# Mutating a minibinder against [ribosomal protein bS18]-alanine N-acetyltransferase

Target sequence, from Microbacteriaceae: MRLERASFPTDAWSEAMMREELASPHGYYVALEQGGRLAGYAGLRAPAGARDGDVQTIALDESARGRGLGRALLRTLLSKAHERRVREVFLEVRDDNPVARGLYASEGFVEAGRRPRYYQPDDVDAIVMRVDVPAWAAARGEDAVASGVNGGWCS

Starting minibinder, 86 residues: QKLSLEELLKLFPHLFPIMARVRKFLAKRGLTLRNSIPALDDVYKVDEDTVGYPISVSGGYNFQVYYNRKTGKIKLKDYDGEELEV

Folding the sequences together gives this model.
Amino acid sequence: MRLERASFPTDAWSEAMMREELASPHGYYVALEQGGRLAGYAGLRAPAGARDGDVQTIALDESARGRGLGRALLRTLLSKAHERRVREVFLEVRDDNPVARGLYASEGFVEAGRRPRYYQPDDVDAIVMRVDVPAWAAARGEDAVASGVNGGWCS
Amino acid sequence: QKLSLEELLKLFPHLFPIMARVRKFLAKRGLTLRNSIPALDDVYKVDEDTVGYPISVSGGYNFQVYYNRKTGKIKLKDYDGEELEV
């Protein structure tokens, strides 16, 4: 199971099921590795021809937090959304997570709604946030970035 | 109520086939699953054998997915506490 070698028990998940989800034309998933171990992971769902995309997850190992890697993963997903001509990207974030909310706001996300008691068991609301992808790309200079980023993630 | 990092990493590959079943179940009812893979931090222990996590669905709906690791049964629980068996 090459896709899962760094992080997961090999026998708990078939390679075929993982490949099907990762090969979906609607999905885009990236992994951040440090010394051959998975340090972070992010996913975007951006169906071809769709106006909207959704951040599926952005996760960092605790040891990788606080180093700007969350922002780097987010920007990678938004750059892909821009490449696919997605207009808006949505995500959910815990109401009680000011660090993550601040990160998203600093990248141009704005509050678009709220999902009551989304996060359990502590009954925390999700704040739904959205960003205008063309505006994000223009503000960051992403219009000049080639889609062929060479997986220049830490190694 | 939270799982340890070790428990989460062992669970993560199993979430893909669970979400595939949930996606098919929702599609039969005209609903679209908005997220494919839950964040590991969003997974919680419901009881000794059952884990839960939130999902976002079309039309502004959300559910908690309950997965019993012993029986393999999956339930969707809405905000009002109503359960649907997958």

The site on this acetyltransferase combines strand residues, including Y41, Q56, E92 and R115, with a loop running from P116 to P121. It offers aromatic rings, charged side chains and backbone groups available for hydrogen bonding. The binder meets it with its first helix, several loops and a set of strands.

All structures and effects on binding described here are computed predictions, not measurements.

## S56P

Replacing S56 with proline in the binder's second strand gives a variant that scores above the start and becomes the working design. The serine hydrogen-bonds to target E92 and rests against R115, whereas the proline lies against target E92 and Y118. Nearby, binder V57 gains a backbone hydrogen bond to target R115, and binder N62 bonds to the backbone of target P116. The rigid ring may hold the strand in a shape that suits these bonds.

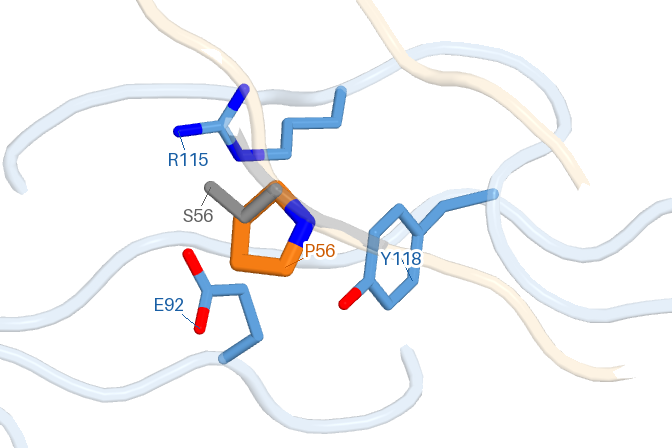
S56P with target E92, R115 and Y118, showing the old side chain in gray, the new one in orange and target residues in blue. In every panel, a dashed line is a polar contact in that particular model; only those that persist from model to model count as bonds in the text.

## D41E

The loop mutation D41E scores level with the working design and is not kept. Binder D41 forms a salt bridge with target R65 in the starting complex, but by this step it has no stable partner, and the longer glutamate finds none either. Elsewhere, binder N35 gains a hydrogen bond to target Q56 while binder S36 loses one to target E21.

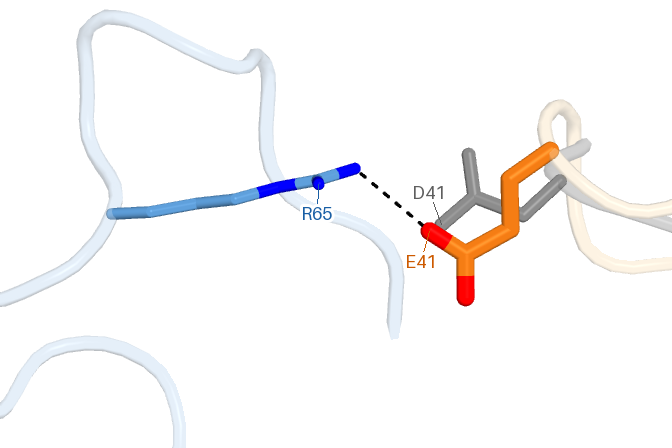
D41E with target R65.

## G60L

With G60L in its third strand, the binder scores above the working design, and the leucine is carried forward. Glycine only grazes target R115, while leucine reaches target G113 and V128. Covering this nonpolar patch probably outweighs the contacts lost elsewhere, which include binder Q64 against target Q120.

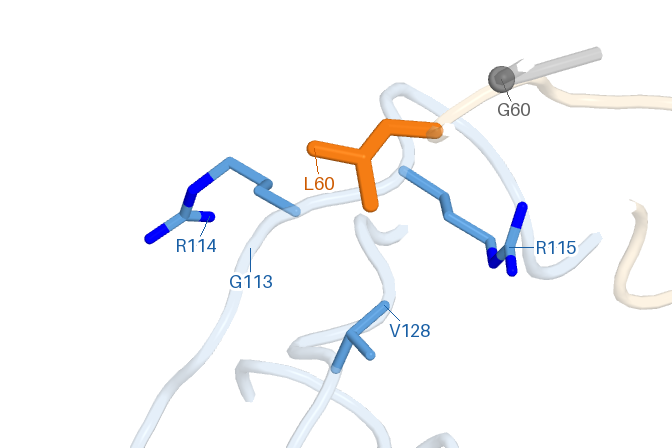
G60L with target G113, R114, R115 and V128.

## G59A

G59A, in the adjoining binder loop, scores far below the working design and is discarded. Either residue makes a backbone hydrogen bond to target R115, but with alanine the binder sits differently. Its R34 loses a backbone hydrogen bond to target Q56, and its P56 leaves target E92. Glycine can adopt backbone angles that are costly for other residues, and this loop may need them.

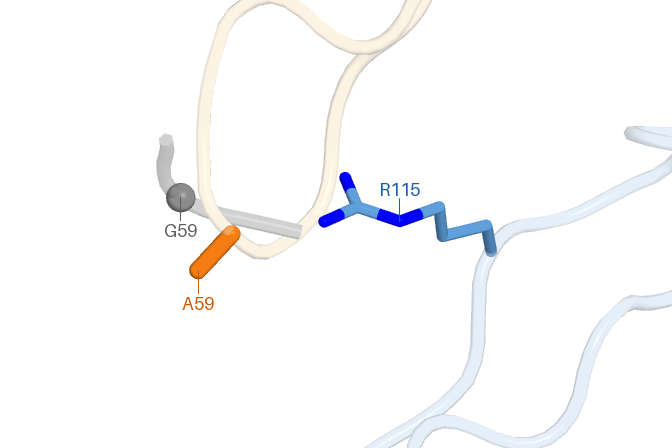
G59A with target R115.

## P56S

Restoring serine through P56S, now alongside L60, scores below the working design, so proline stays. The serine recovers its hydrogen bond to target E92 and its contact with R115, but the binder moves and its P17 parts from target M17. This agrees with the first step: the shape of proline appears to be worth more here than the hydroxyl's bond.

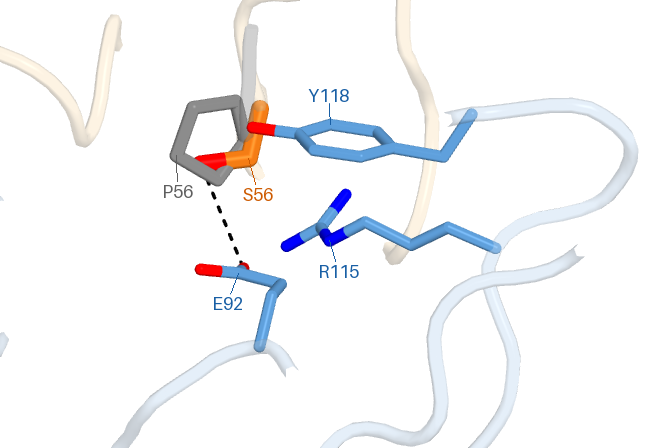
P56S with target E92, R115 and Y118.

## D41E, D42N and Y79R

Together, the loop mutations D41E, D42N and Y79R score above the working design, and all three are kept. Where binder D41 has no stable partner, E41 hydrogen-bonds to target Y41 and T57 and touches A59. Binder N42 preserves the aspartate's contact with target Y119 while shedding its charge. Binder R79 reaches target P116, where the tyrosine makes no lasting contact.

The glutamate's extra reach looks useful, yet D41E alone makes no difference in an earlier background. The gain can only be assigned to the group.

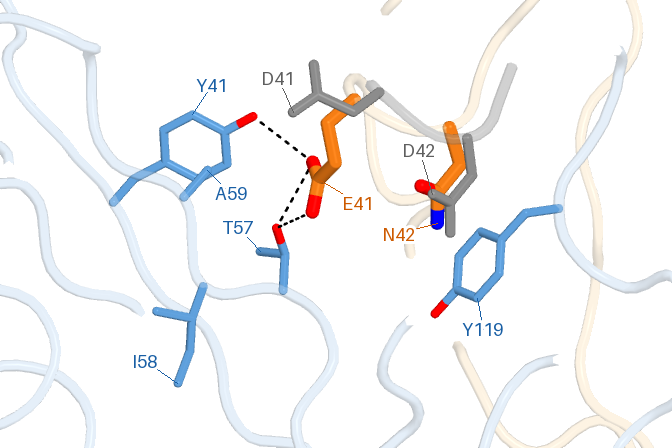
D41E and D42N with target Y41, T57, A59 and Y119.

## L84E

L84E, in the binder's fifth strand, scores about the same as the working design and is left out. Neither leucine nor glutamate engages the target, which probably explains why so large a change in chemistry matters so little.

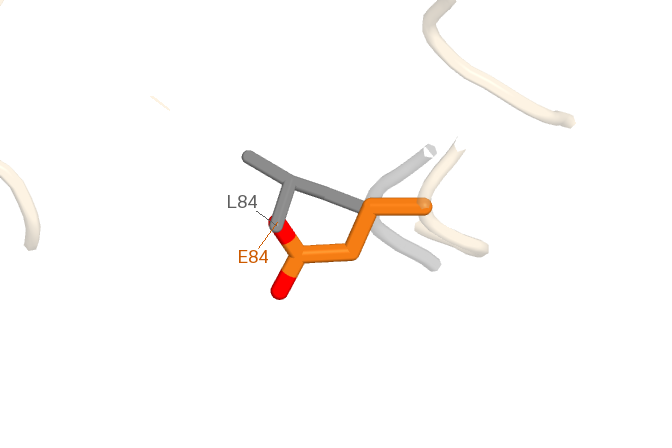
L84E, with no target residue near enough to be drawn.

## P56M

The second-strand mutation P56M scores far below the working design, which keeps its proline. Methionine retains the contacts with target E92, R115 and Y118 and extends to V128. However, binder L60 loses its hold on target G113 and V128, and binder E41 loses its hydrogen bond to target Y41. The long side chain may compete with L60 for the same surface, while also giving up proline's restraint on the backbone.

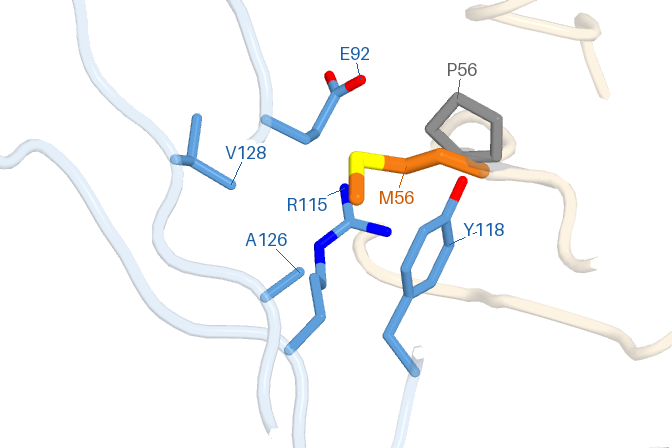
P56M with target E92, R115, Y118, A126 and V128.

## H14Q, I18A and A20L

A variant carrying H14Q, I18A and A20L in the first helix scores far below the working design and is dropped. None of the original residues has a lasting target contact, and of the new ones only L20 brushes the target, at E20. Even so, the binder is repositioned, and hydrogen bonds from its S36 backbone to target Q56 and from its E41 to target Y41 disappear. Altered packing within the binder could be responsible, but the three effects cannot be separated.

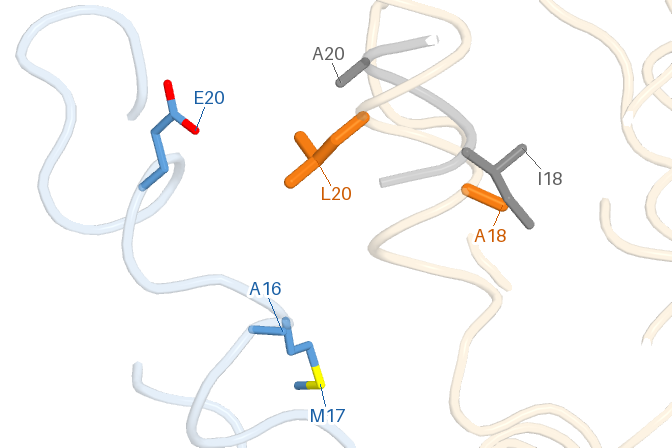
A20L and I18A with target A16, M17 and E20.

## P13E and H14D

Placing two acidic residues in the same helix, through P13E and H14D, yields a variant that scores above the working design and replaces it. Neither position contacts the target consistently, before or after. Instead the binder settles into a new placement, with its L8 against target L38 and Y41 and its F12 against target Y29. Removing a proline may make the helix more regular, and the charges may help orient it, though neither mutation is tested alone.

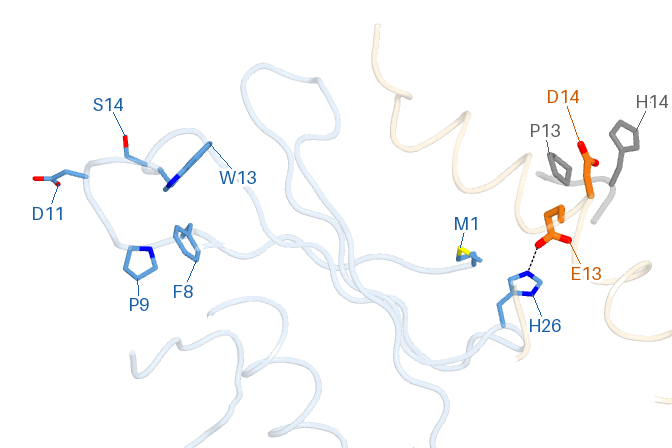
P13E and H14D with target M1, F8, P9, D11, W13, S14 and H26.

## P56L

With P56L in the second strand, the binder scores far below the working design, and the mutation is rejected. Leucine touches target E92 and R115 but lacks proline's contact with Y118. The binder also shifts, undoing the new contacts of its L8 and F12. Taken with serine and methionine, this suggests that the position depends on a compact, constrained ring more than on hydrophobicity.

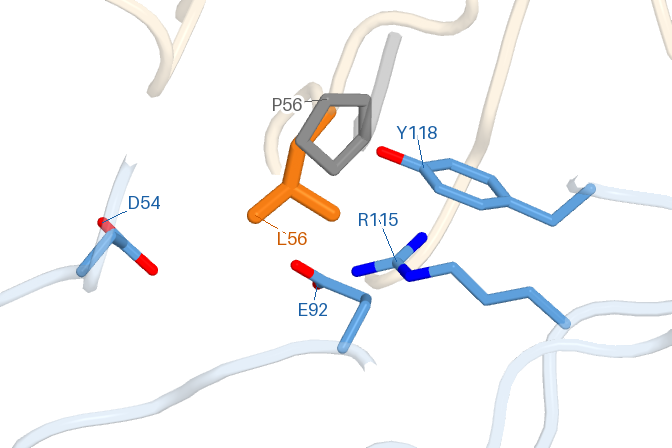
P56L with target D54, E92, R115 and Y118.

## F12M, I55L and N62D

Combining F12M in the first helix with I55L and N62D in the second and third strands scores far below the working design, so none is retained. Binder residue 12 trades target Y29 for M17, while binder residue 55 still only skims target Y118. Binder D62 stays against target R115 and Y118 but loses the asparagine's hydrogen bond to the target P116 backbone, as expected of a carboxylate with no hydrogen to donate. The binder also moves, taking its L8 off target L38 and Y41. Any of the mutations could contribute to the decline.

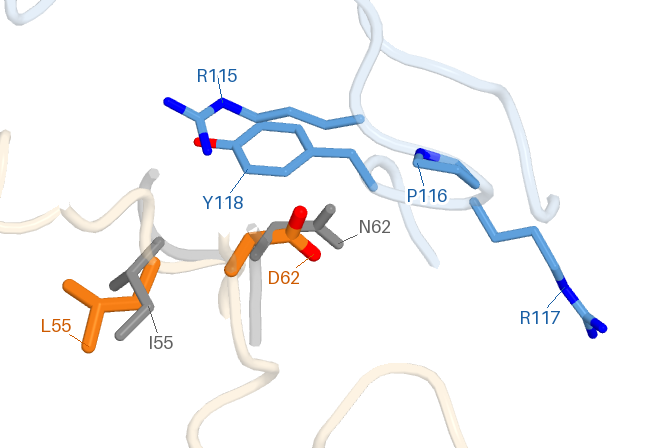
N62D and I55L with target R115, P116, R117 and Y118.

## Y61F

Y61F removes a hydroxyl from the binder's third strand and scores on a par with the working design, so tyrosine remains. Both residues hydrogen-bond to target R115 through the backbone, an interaction that needs no hydroxyl. Binder P56 loses contact with target R115 at no evident cost.

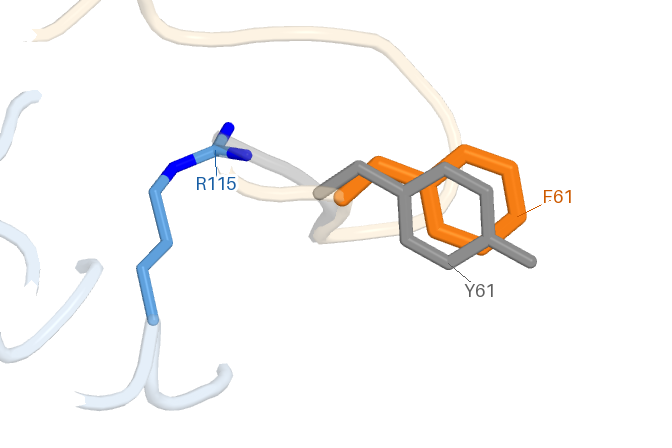
Y61F with target R115.

## F16W

Enlarging a ring on the first helix with F16W scores neither clearly above nor below the working design, and the mutation is not adopted. Phenylalanine lies against target P25 and H26, tryptophan against H26 alone. The larger ring seems to be tolerated without finding further useful surface.

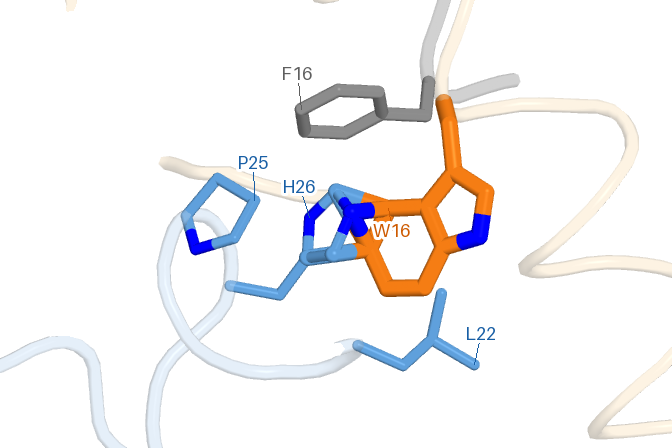
F16W with target L22, P25 and H26.

## P54G

P54G, in the binder's second strand, scores below the working design and is set aside. Proline rests against target Y118, whereas glycine makes a backbone hydrogen bond to it. The first helix gains contacts with target E21 and L22, but binder F16 leaves target H26, and binder N35 and I37 disengage from target Q56. The new interactions apparently do not repay these losses and the added flexibility.

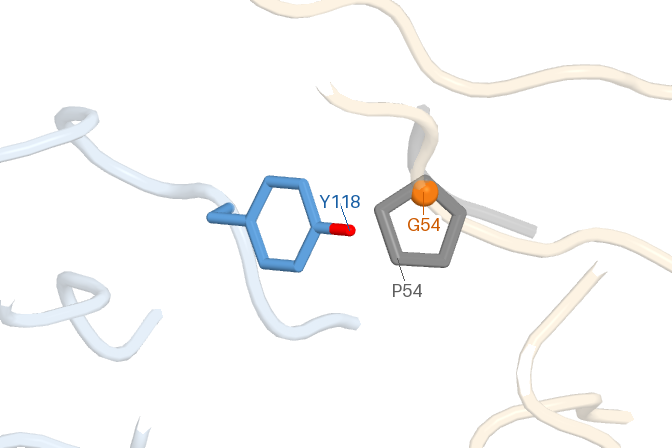
P54G with target Y118.

## The resulting design

The best design is the one reached with P13E and H14D, which also carries D41E, D42N, S56P, G60L and Y79R. It scores far above the start, and its interface is predicted with confidence.

Final sequence: QKLSLEELLKLFEDLFPIMARVRKFLAKRGLTLRNSIPALENVYKVDEDTVGYPIPVSGLYNFQVYYNRKTGKIKLKDRDGEELEV

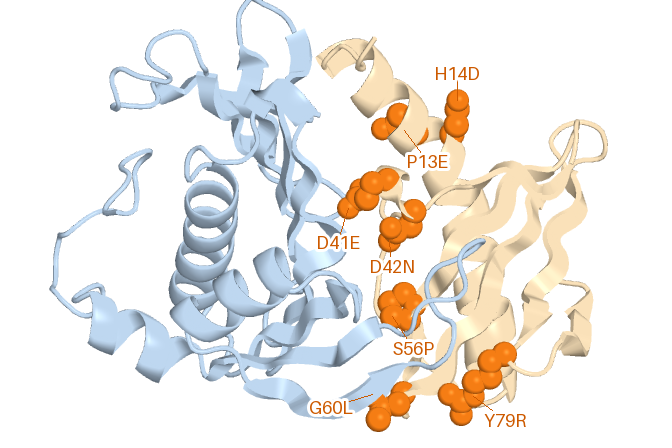
The whole final complex, with the target in pale blue, the binder in pale orange and side chains that differ from the start as orange spheres.

## What the target wants from a binder

The predictions favor binder strands that fit closely along target R115 to Y118. Prolines at binder positions 54 and 56 lie against target Y118, and a leucine at binder position 60 covers target G113 and V128. The backbones of binder V57 and Y61 bond to target R115, while the amides of binder N62 and Q64 bond to the target loop's backbone.

Beyond the strands, the favored design sets nonpolar helix residues L8, F12 and F16 against target L38 and Y41, Y29, and P25 and H26, respectively. Its loops supply polar partners: R34 for target D54, the S36 and I37 backbones for target Q56, and E41 for target T57. Binder E41, N42 and R79 are supported only as a set, as are E13 and D14.

In the binder, the predictions disfavor serine and especially methionine or leucine at 56, alanine in place of G59, and glycine in place of P54. They also argue against judging a mutation by its own contacts, since a new hydrogen bond or a longer reach can come at the expense of interactions elsewhere.